Substitutions in a nanobody against a RING-type E3 ubiquitin transferase

The target was a RING-type E3 ubiquitin transferase from Pentapetalae, possibly just one domain of it: MQQGASDADLNILPKYRFQASKDEEKANIAAGTMVPIETSSGYMANDQILSSEDAECCICLCPYEDGTELHALPCNHHFHSTCIVKWLKMNATCPLCKYNILKGNDQV

The starting binder was a 122-residue nanobody: QVQLQESGGGSVQPGGSLTLSCAASGYGFIIVTTGWFRQAPGKENEGVAAIDFDAGLTTYADSVKGRFTISRDNAKDTVYLRMNSLKPEDTAIYYCASLVRDIETGKYRKYWGQGTQVTVSS

The site combined a largely hydrophobic helical face of the target (C83, K86, W87, M90) with two loop stretches, one carrying E56 and C58 through C62, the other N91 and P95 through K98. Numbering is sequential along each chain and follows no antibody scheme. All structures and binding outcomes here were computed, and none has experimental support. Each candidate was built on the best design so far, called the template.

The first candidate carried L57F and T58A in CDR2. Binder L57 lay against target W87 and M90, while binder T58 had no persistent contact. When the pair was introduced, predicted binding improved greatly. F57 kept both contacts and added target I59 and K86, and binder L99 gained target L61. The broader ring probably bridged helix and loop, although its effect was not separated from that of T58A. This became the template.

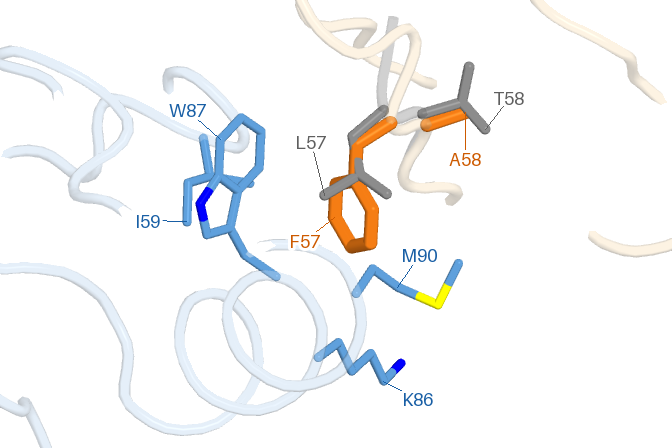
L57F and T58A with target I59, K86, W87 and M90; old side chains are gray, new ones orange and target residues blue. Each close-up shows one of several predicted models, with close polar atoms joined by dashes; the text follows the consensus of the predictions, so the two can differ.

Next came T33A in CDR1 and Y108R in CDR3. T33 hydrogen-bonded to the backbone of target C58 and touched L61; Y108 rested on target L96 and bonded to its backbone. Predicted affinity went down. The new residues still met L61 and L96, but both hydrogen bonds were gone. Either substitution could have been responsible.

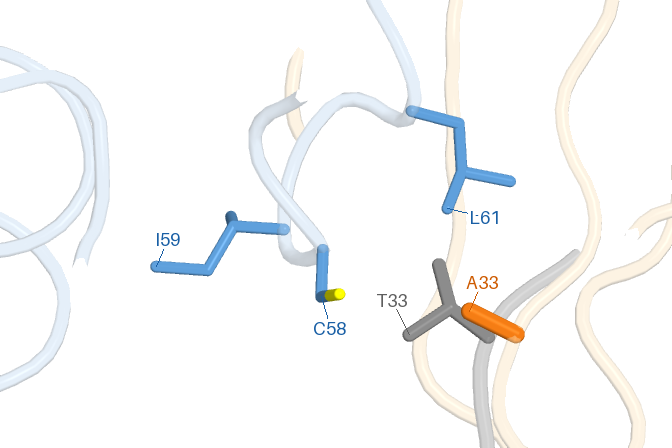
T33A with target C58, I59 and L61.

T33K and F57S replaced the threonine bonded to target C58 and the ring spanning target I59 and the helix. The predicted effect was much weaker binding. The nanobody could not be placed reliably, so there were no contacts to read. A long, charged lysine may have fitted poorly against the loop, and serine offered little hydrophobic surface.

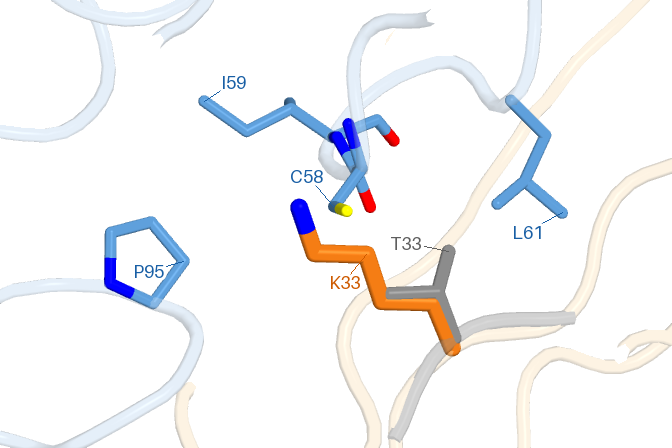
T33K, laid onto the template's pose, with target C58, I59, L61 and P95.

A55I changed a CDR2 alanine that touched only target W87. In the model, this form performed better than the template. Isoleucine kept W87 and reached target M90 and N91, suggesting that its branched side chain covered surface at the helix end that a methyl group could not. A55I joined the template.

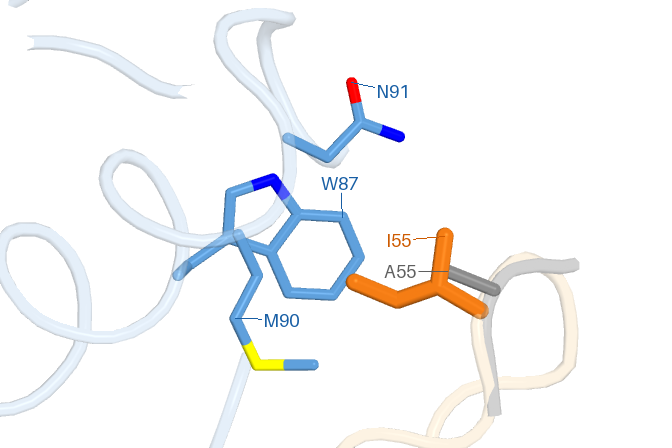
A55I with target W87, M90 and N91.

T33M and Y108V replaced the residues bonded to the backbones of target C58 and L96. According to the prediction, this candidate bound far worse than the template. M33 touched target C58, I59, L61 and W87 without the hydrogen bond, and V108 made no lasting contact. Wider contact at position 33 apparently could not offset those losses.

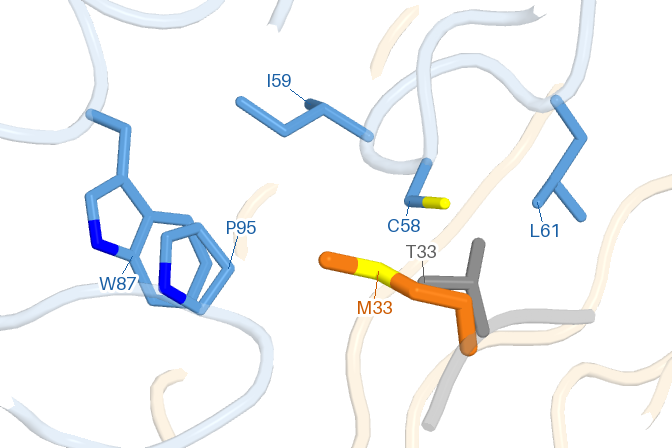
T33M with target C58, I59, L61, W87 and P95.

In CDR2, D54N and T59V altered an aspartate salt-bridged to target K98 and a threonine lying against target C60. The pair left computed binding about the same, and the template was kept. N54 only grazed K98, while V59 still met C60. Perhaps the salt bridge was worth little, unless valine compensated for it.

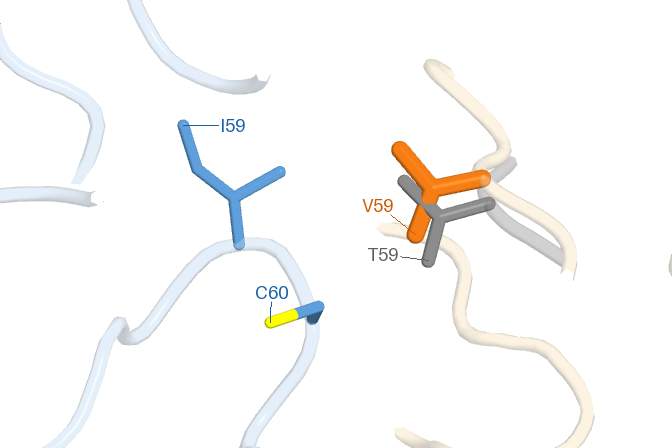
T59V with target I59 and C60.

G35S in CDR1 came with L99Y in CDR3. G35 just brushed target L61, and L99 sat against target C58 and L61. When these entered the template, predicted binding declined sharply. Yet S35 bonded to the backbone of target C60 and touched L61, and Y99 added target L96 to the leucine's contacts. These gains did not explain the result, though crowding around L61 was conceivable.

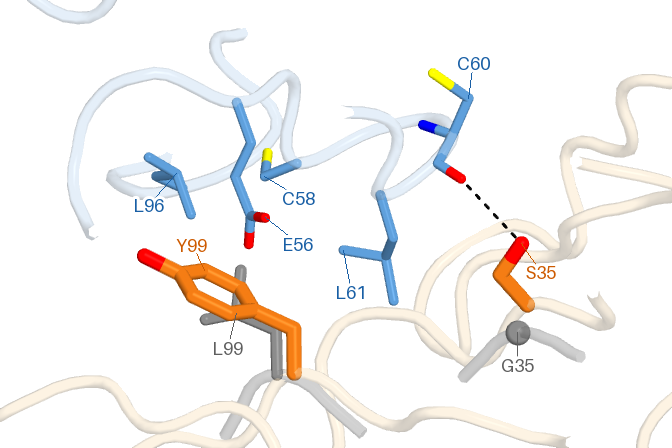
L99Y and G35S with target E56, C58, C60, L61 and L96.

T33I alone changed the threonine that bonded to target C58 and touched L61. Predicted affinity fell steeply. I33 contacted target C58, I59 and L61 but made no hydrogen bond, and binder L99 lost its contact with L61. Isoleucine is beta-branched like threonine, so the missing hydroxyl and extra bulk were the likely causes.

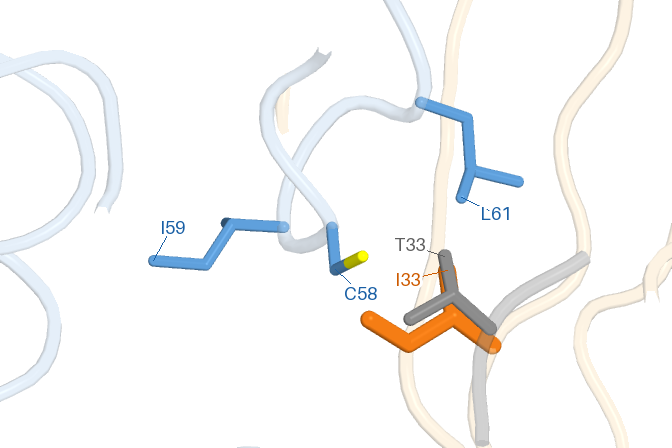
T33I with target C58, I59 and L61.

T33L and A50P changed that same threonine and a CDR2 alanine set against target C60. The expected effect was far weaker binding, and no dependable pose emerged from the prediction. Leucine could not supply the side-chain hydrogen bond, and proline may have distorted the strand beneath CDR2.

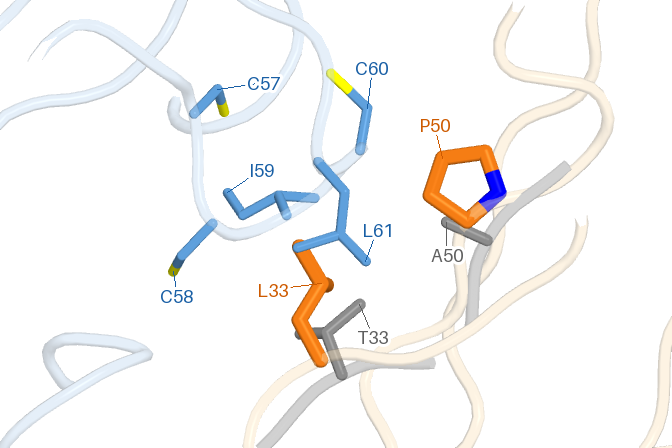
T33L and A50P, laid onto the template's pose, with target C57, C58, I59, C60 and L61.

D52E and Y108F involved a CDR2 aspartate touching target W87 and the tyrosine bonded to target L96. This form performed worse than the template in the model. E52 still met W87, and F108 stayed on L96 without the hydrogen bond. The longer acid, the altered ring or both could have mattered.

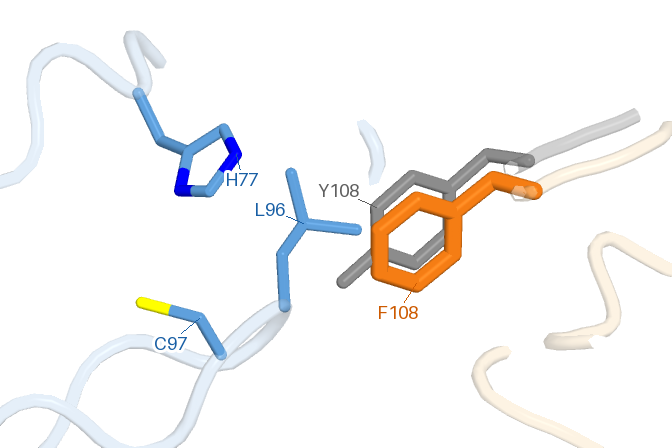
Y108F with target H77, L96 and C97.

F57W enlarged the ring lying across target I59, K86, W87 and M90. According to the prediction, it bound worse than the template. Tryptophan touched the same residues, so the contacts gave no explanation; the indole may simply have matched the surface less closely.

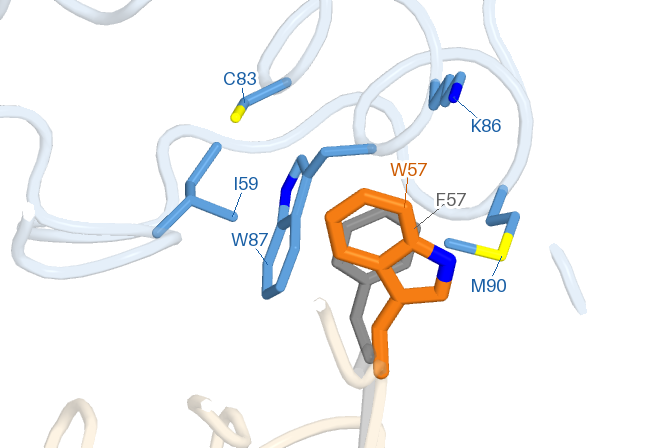
F57W with target I59, C83, K86, W87 and M90.

D52N neutralized the aspartate beside target W87. It made essentially no difference to computed binding and was not carried forward. N52 kept the contact, implying that the charge was dispensable when the shape was preserved.

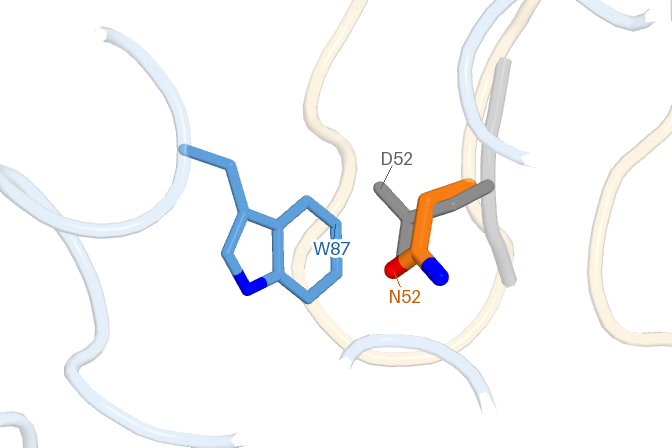
D52N with target W87.

T33I returned with V100T, pairing the position bonded to target C58 with a CDR3 valine that had no regular contact. With both introduced, predicted binding declined greatly. T100 also stayed off the target. I33 again touched target C58, I59 and L61 without the bond, and binder L99 again lost L61, so T33I probably accounted for the drop.

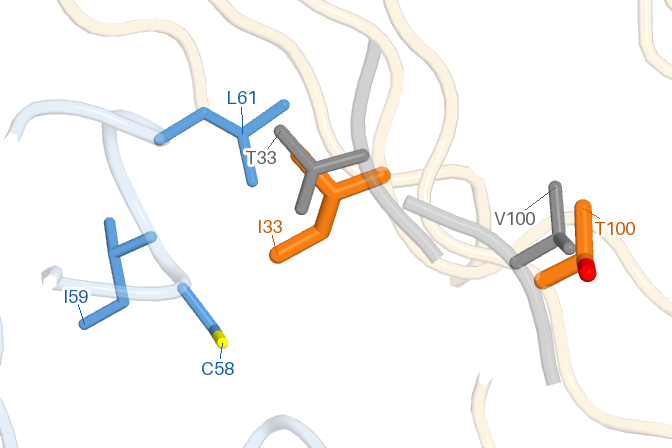
T33I and V100T with target C58, I59 and L61.

T33L and I55T replaced the threonine at target C58 and the isoleucine covering target W87, M90 and N91. Predicted affinity went far down, and the binding geometry was uncertain. Plausibly, losing the hydroxyl at the loop and hydrophobic cover at the helix weakened both parts of the modelled interface.

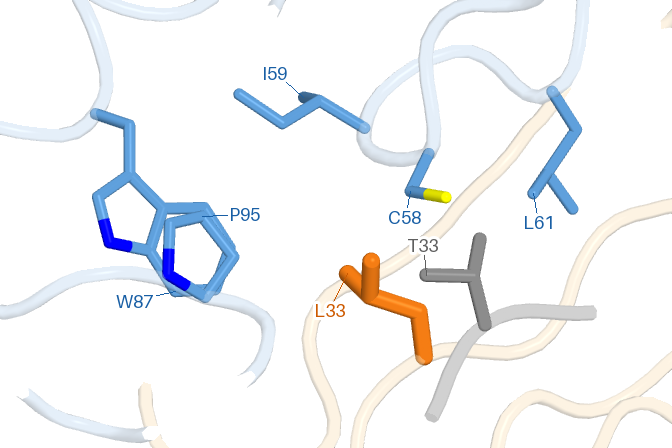
T33L with target C58, I59, L61, W87 and P95.

In CDR3, L99S and K110E changed the leucine on target C58 and L61 and the lysine salt-bridged to target E56. The computed effect was much weaker binding, with no trustworthy placement. Glutamate would be expected to repel E56, and serine to cover less of the loop, but their shares could not be separated.

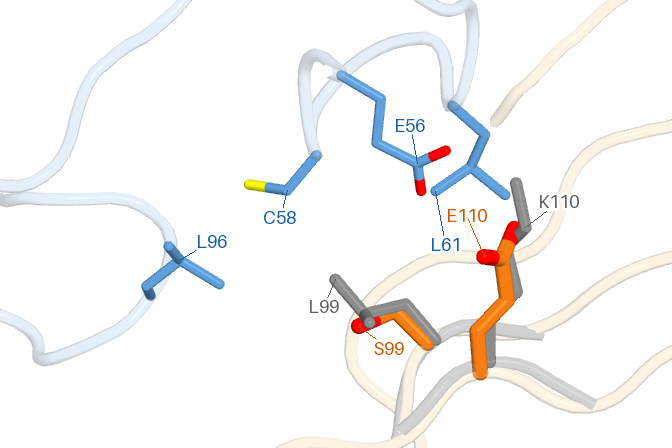
L99S and K110E, laid onto the template's pose, with target E56, C58, L61 and L96.

T34V and D52E altered a CDR1 threonine that skimmed target L61 and the aspartate against target W87. The modelled candidate performed worse than the template. Its contacts were unchanged and offered no reason. Both candidates carrying D52E had declined, which cast suspicion on the longer side chain without isolating it.

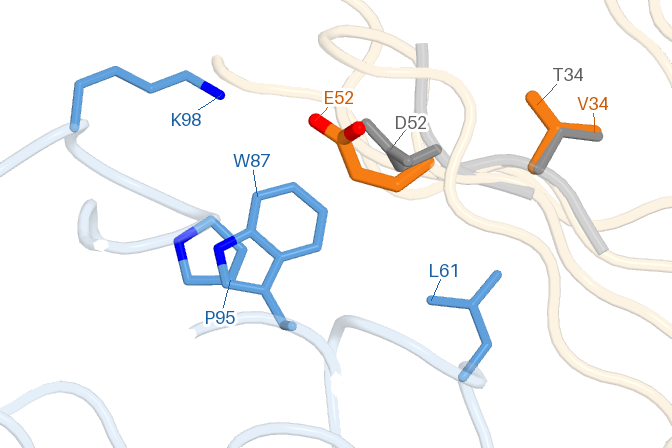
D52E and T34V with target L61, W87, P95 and K98.

D52I put a hydrophobic residue in place of the aspartate at target W87. By the prediction, it bound worse than the template, although I52 kept W87 and added target I59. Since asparagine had been tolerated, this position seemed to prefer a short polar side chain.

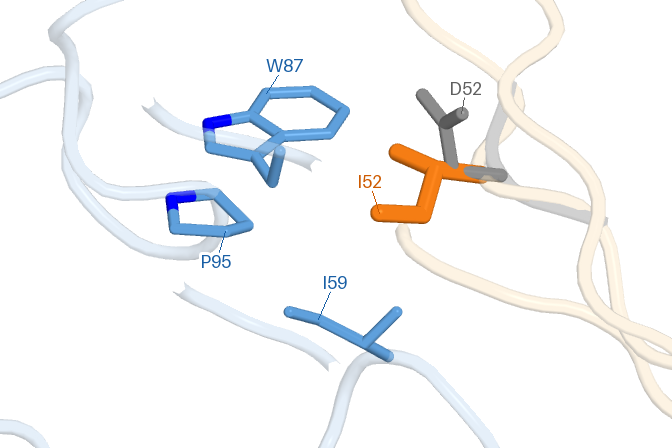
D52I with target I59, W87 and P95.

A50W replaced the alanine facing target C60. It made computed binding far worse, and no convincing pose was found. There was probably no room for an indole where a methyl group already reached the loop.

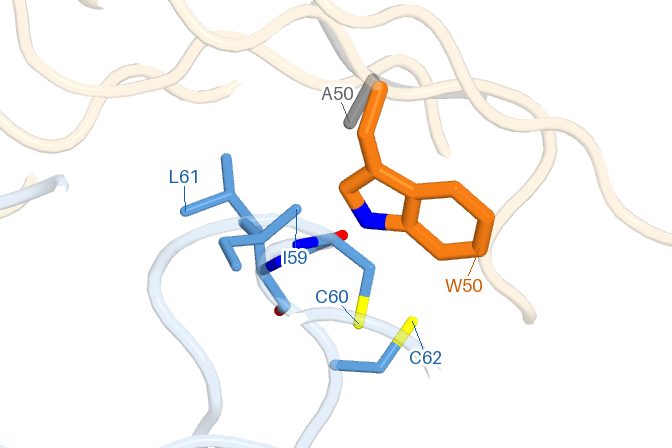
A50W, laid onto the template's pose, with target I59, C60, L61 and C62.

I55M and Y108W changed the isoleucine on target W87, M90 and N91 and the tyrosine bonded to target L96. When they were introduced, predicted binding held about steady, and the template stayed. M55 kept the same contacts, and W108 lay on L96 without the hydrogen bond. That bond therefore looked dispensable here, perhaps because the larger ring or the methionine made up for it.

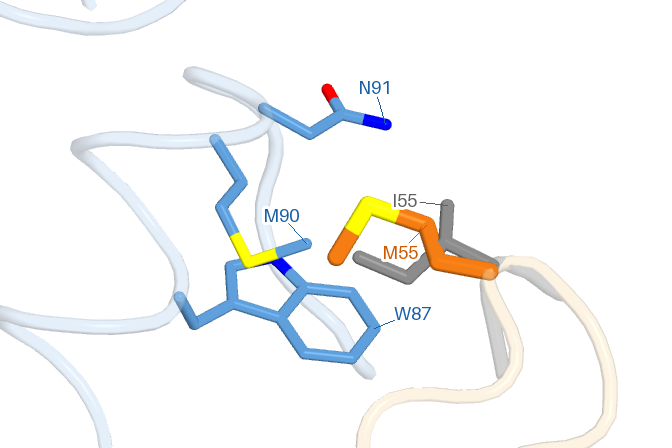
I55M with target W87, M90 and N91.

The best design overall carried A55I, L57F and T58A: QVQLQESGGGSVQPGGSLTLSCAASGYGFIIVTTGWFRQAPGKENEGVAAIDFDIGFATYADSVKGRFTISRDNAKDTVYLRMNSLKPEDTAIYYCASLVRDIETGKYRKYWGQGTQVTVSS

It was predicted to bind far better than the starting nanobody, with moderate confidence in the modelled interface.

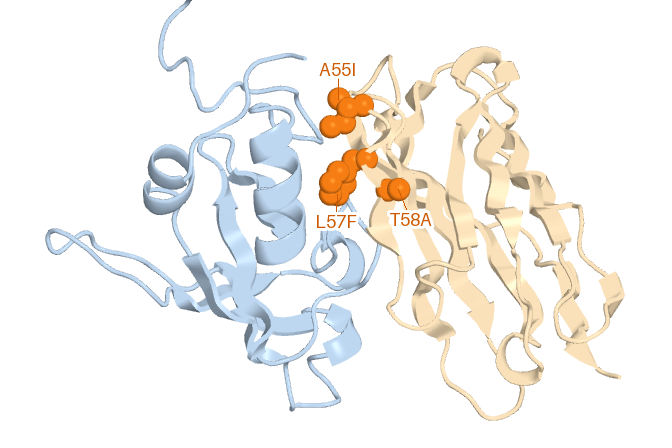
The final complex, with the target pale blue, the binder pale orange and side chains that differ from the start as orange spheres.

Against this target, the predictions favored hydrophobic cover over W87 and M90 of the helix. That meant phenylalanine rather than tryptophan at binder position 57, and isoleucine, or possibly methionine, at 55. At the target's C58 to L61 loop they favored binder T33 with its hydrogen bond to the backbone; every candidate that replaced it fared worse, though only isoleucine was tested alone. They also favored a small alanine at binder position 50 and a short polar aspartate or asparagine at 52.

Paired substitutions gave less direct support for keeping binder G35 and L99 beside target L61, a large aromatic at 108 over target L96, and K110 opposite target E56. The salt bridge from binder D54 seemed less important, and framework F37, on target L61, was never varied. The changes to avoid, on these predictions, were added bulk against the target's C58 to L61 loop and any trade of the T33 hydroxyl for more hydrophobic contact.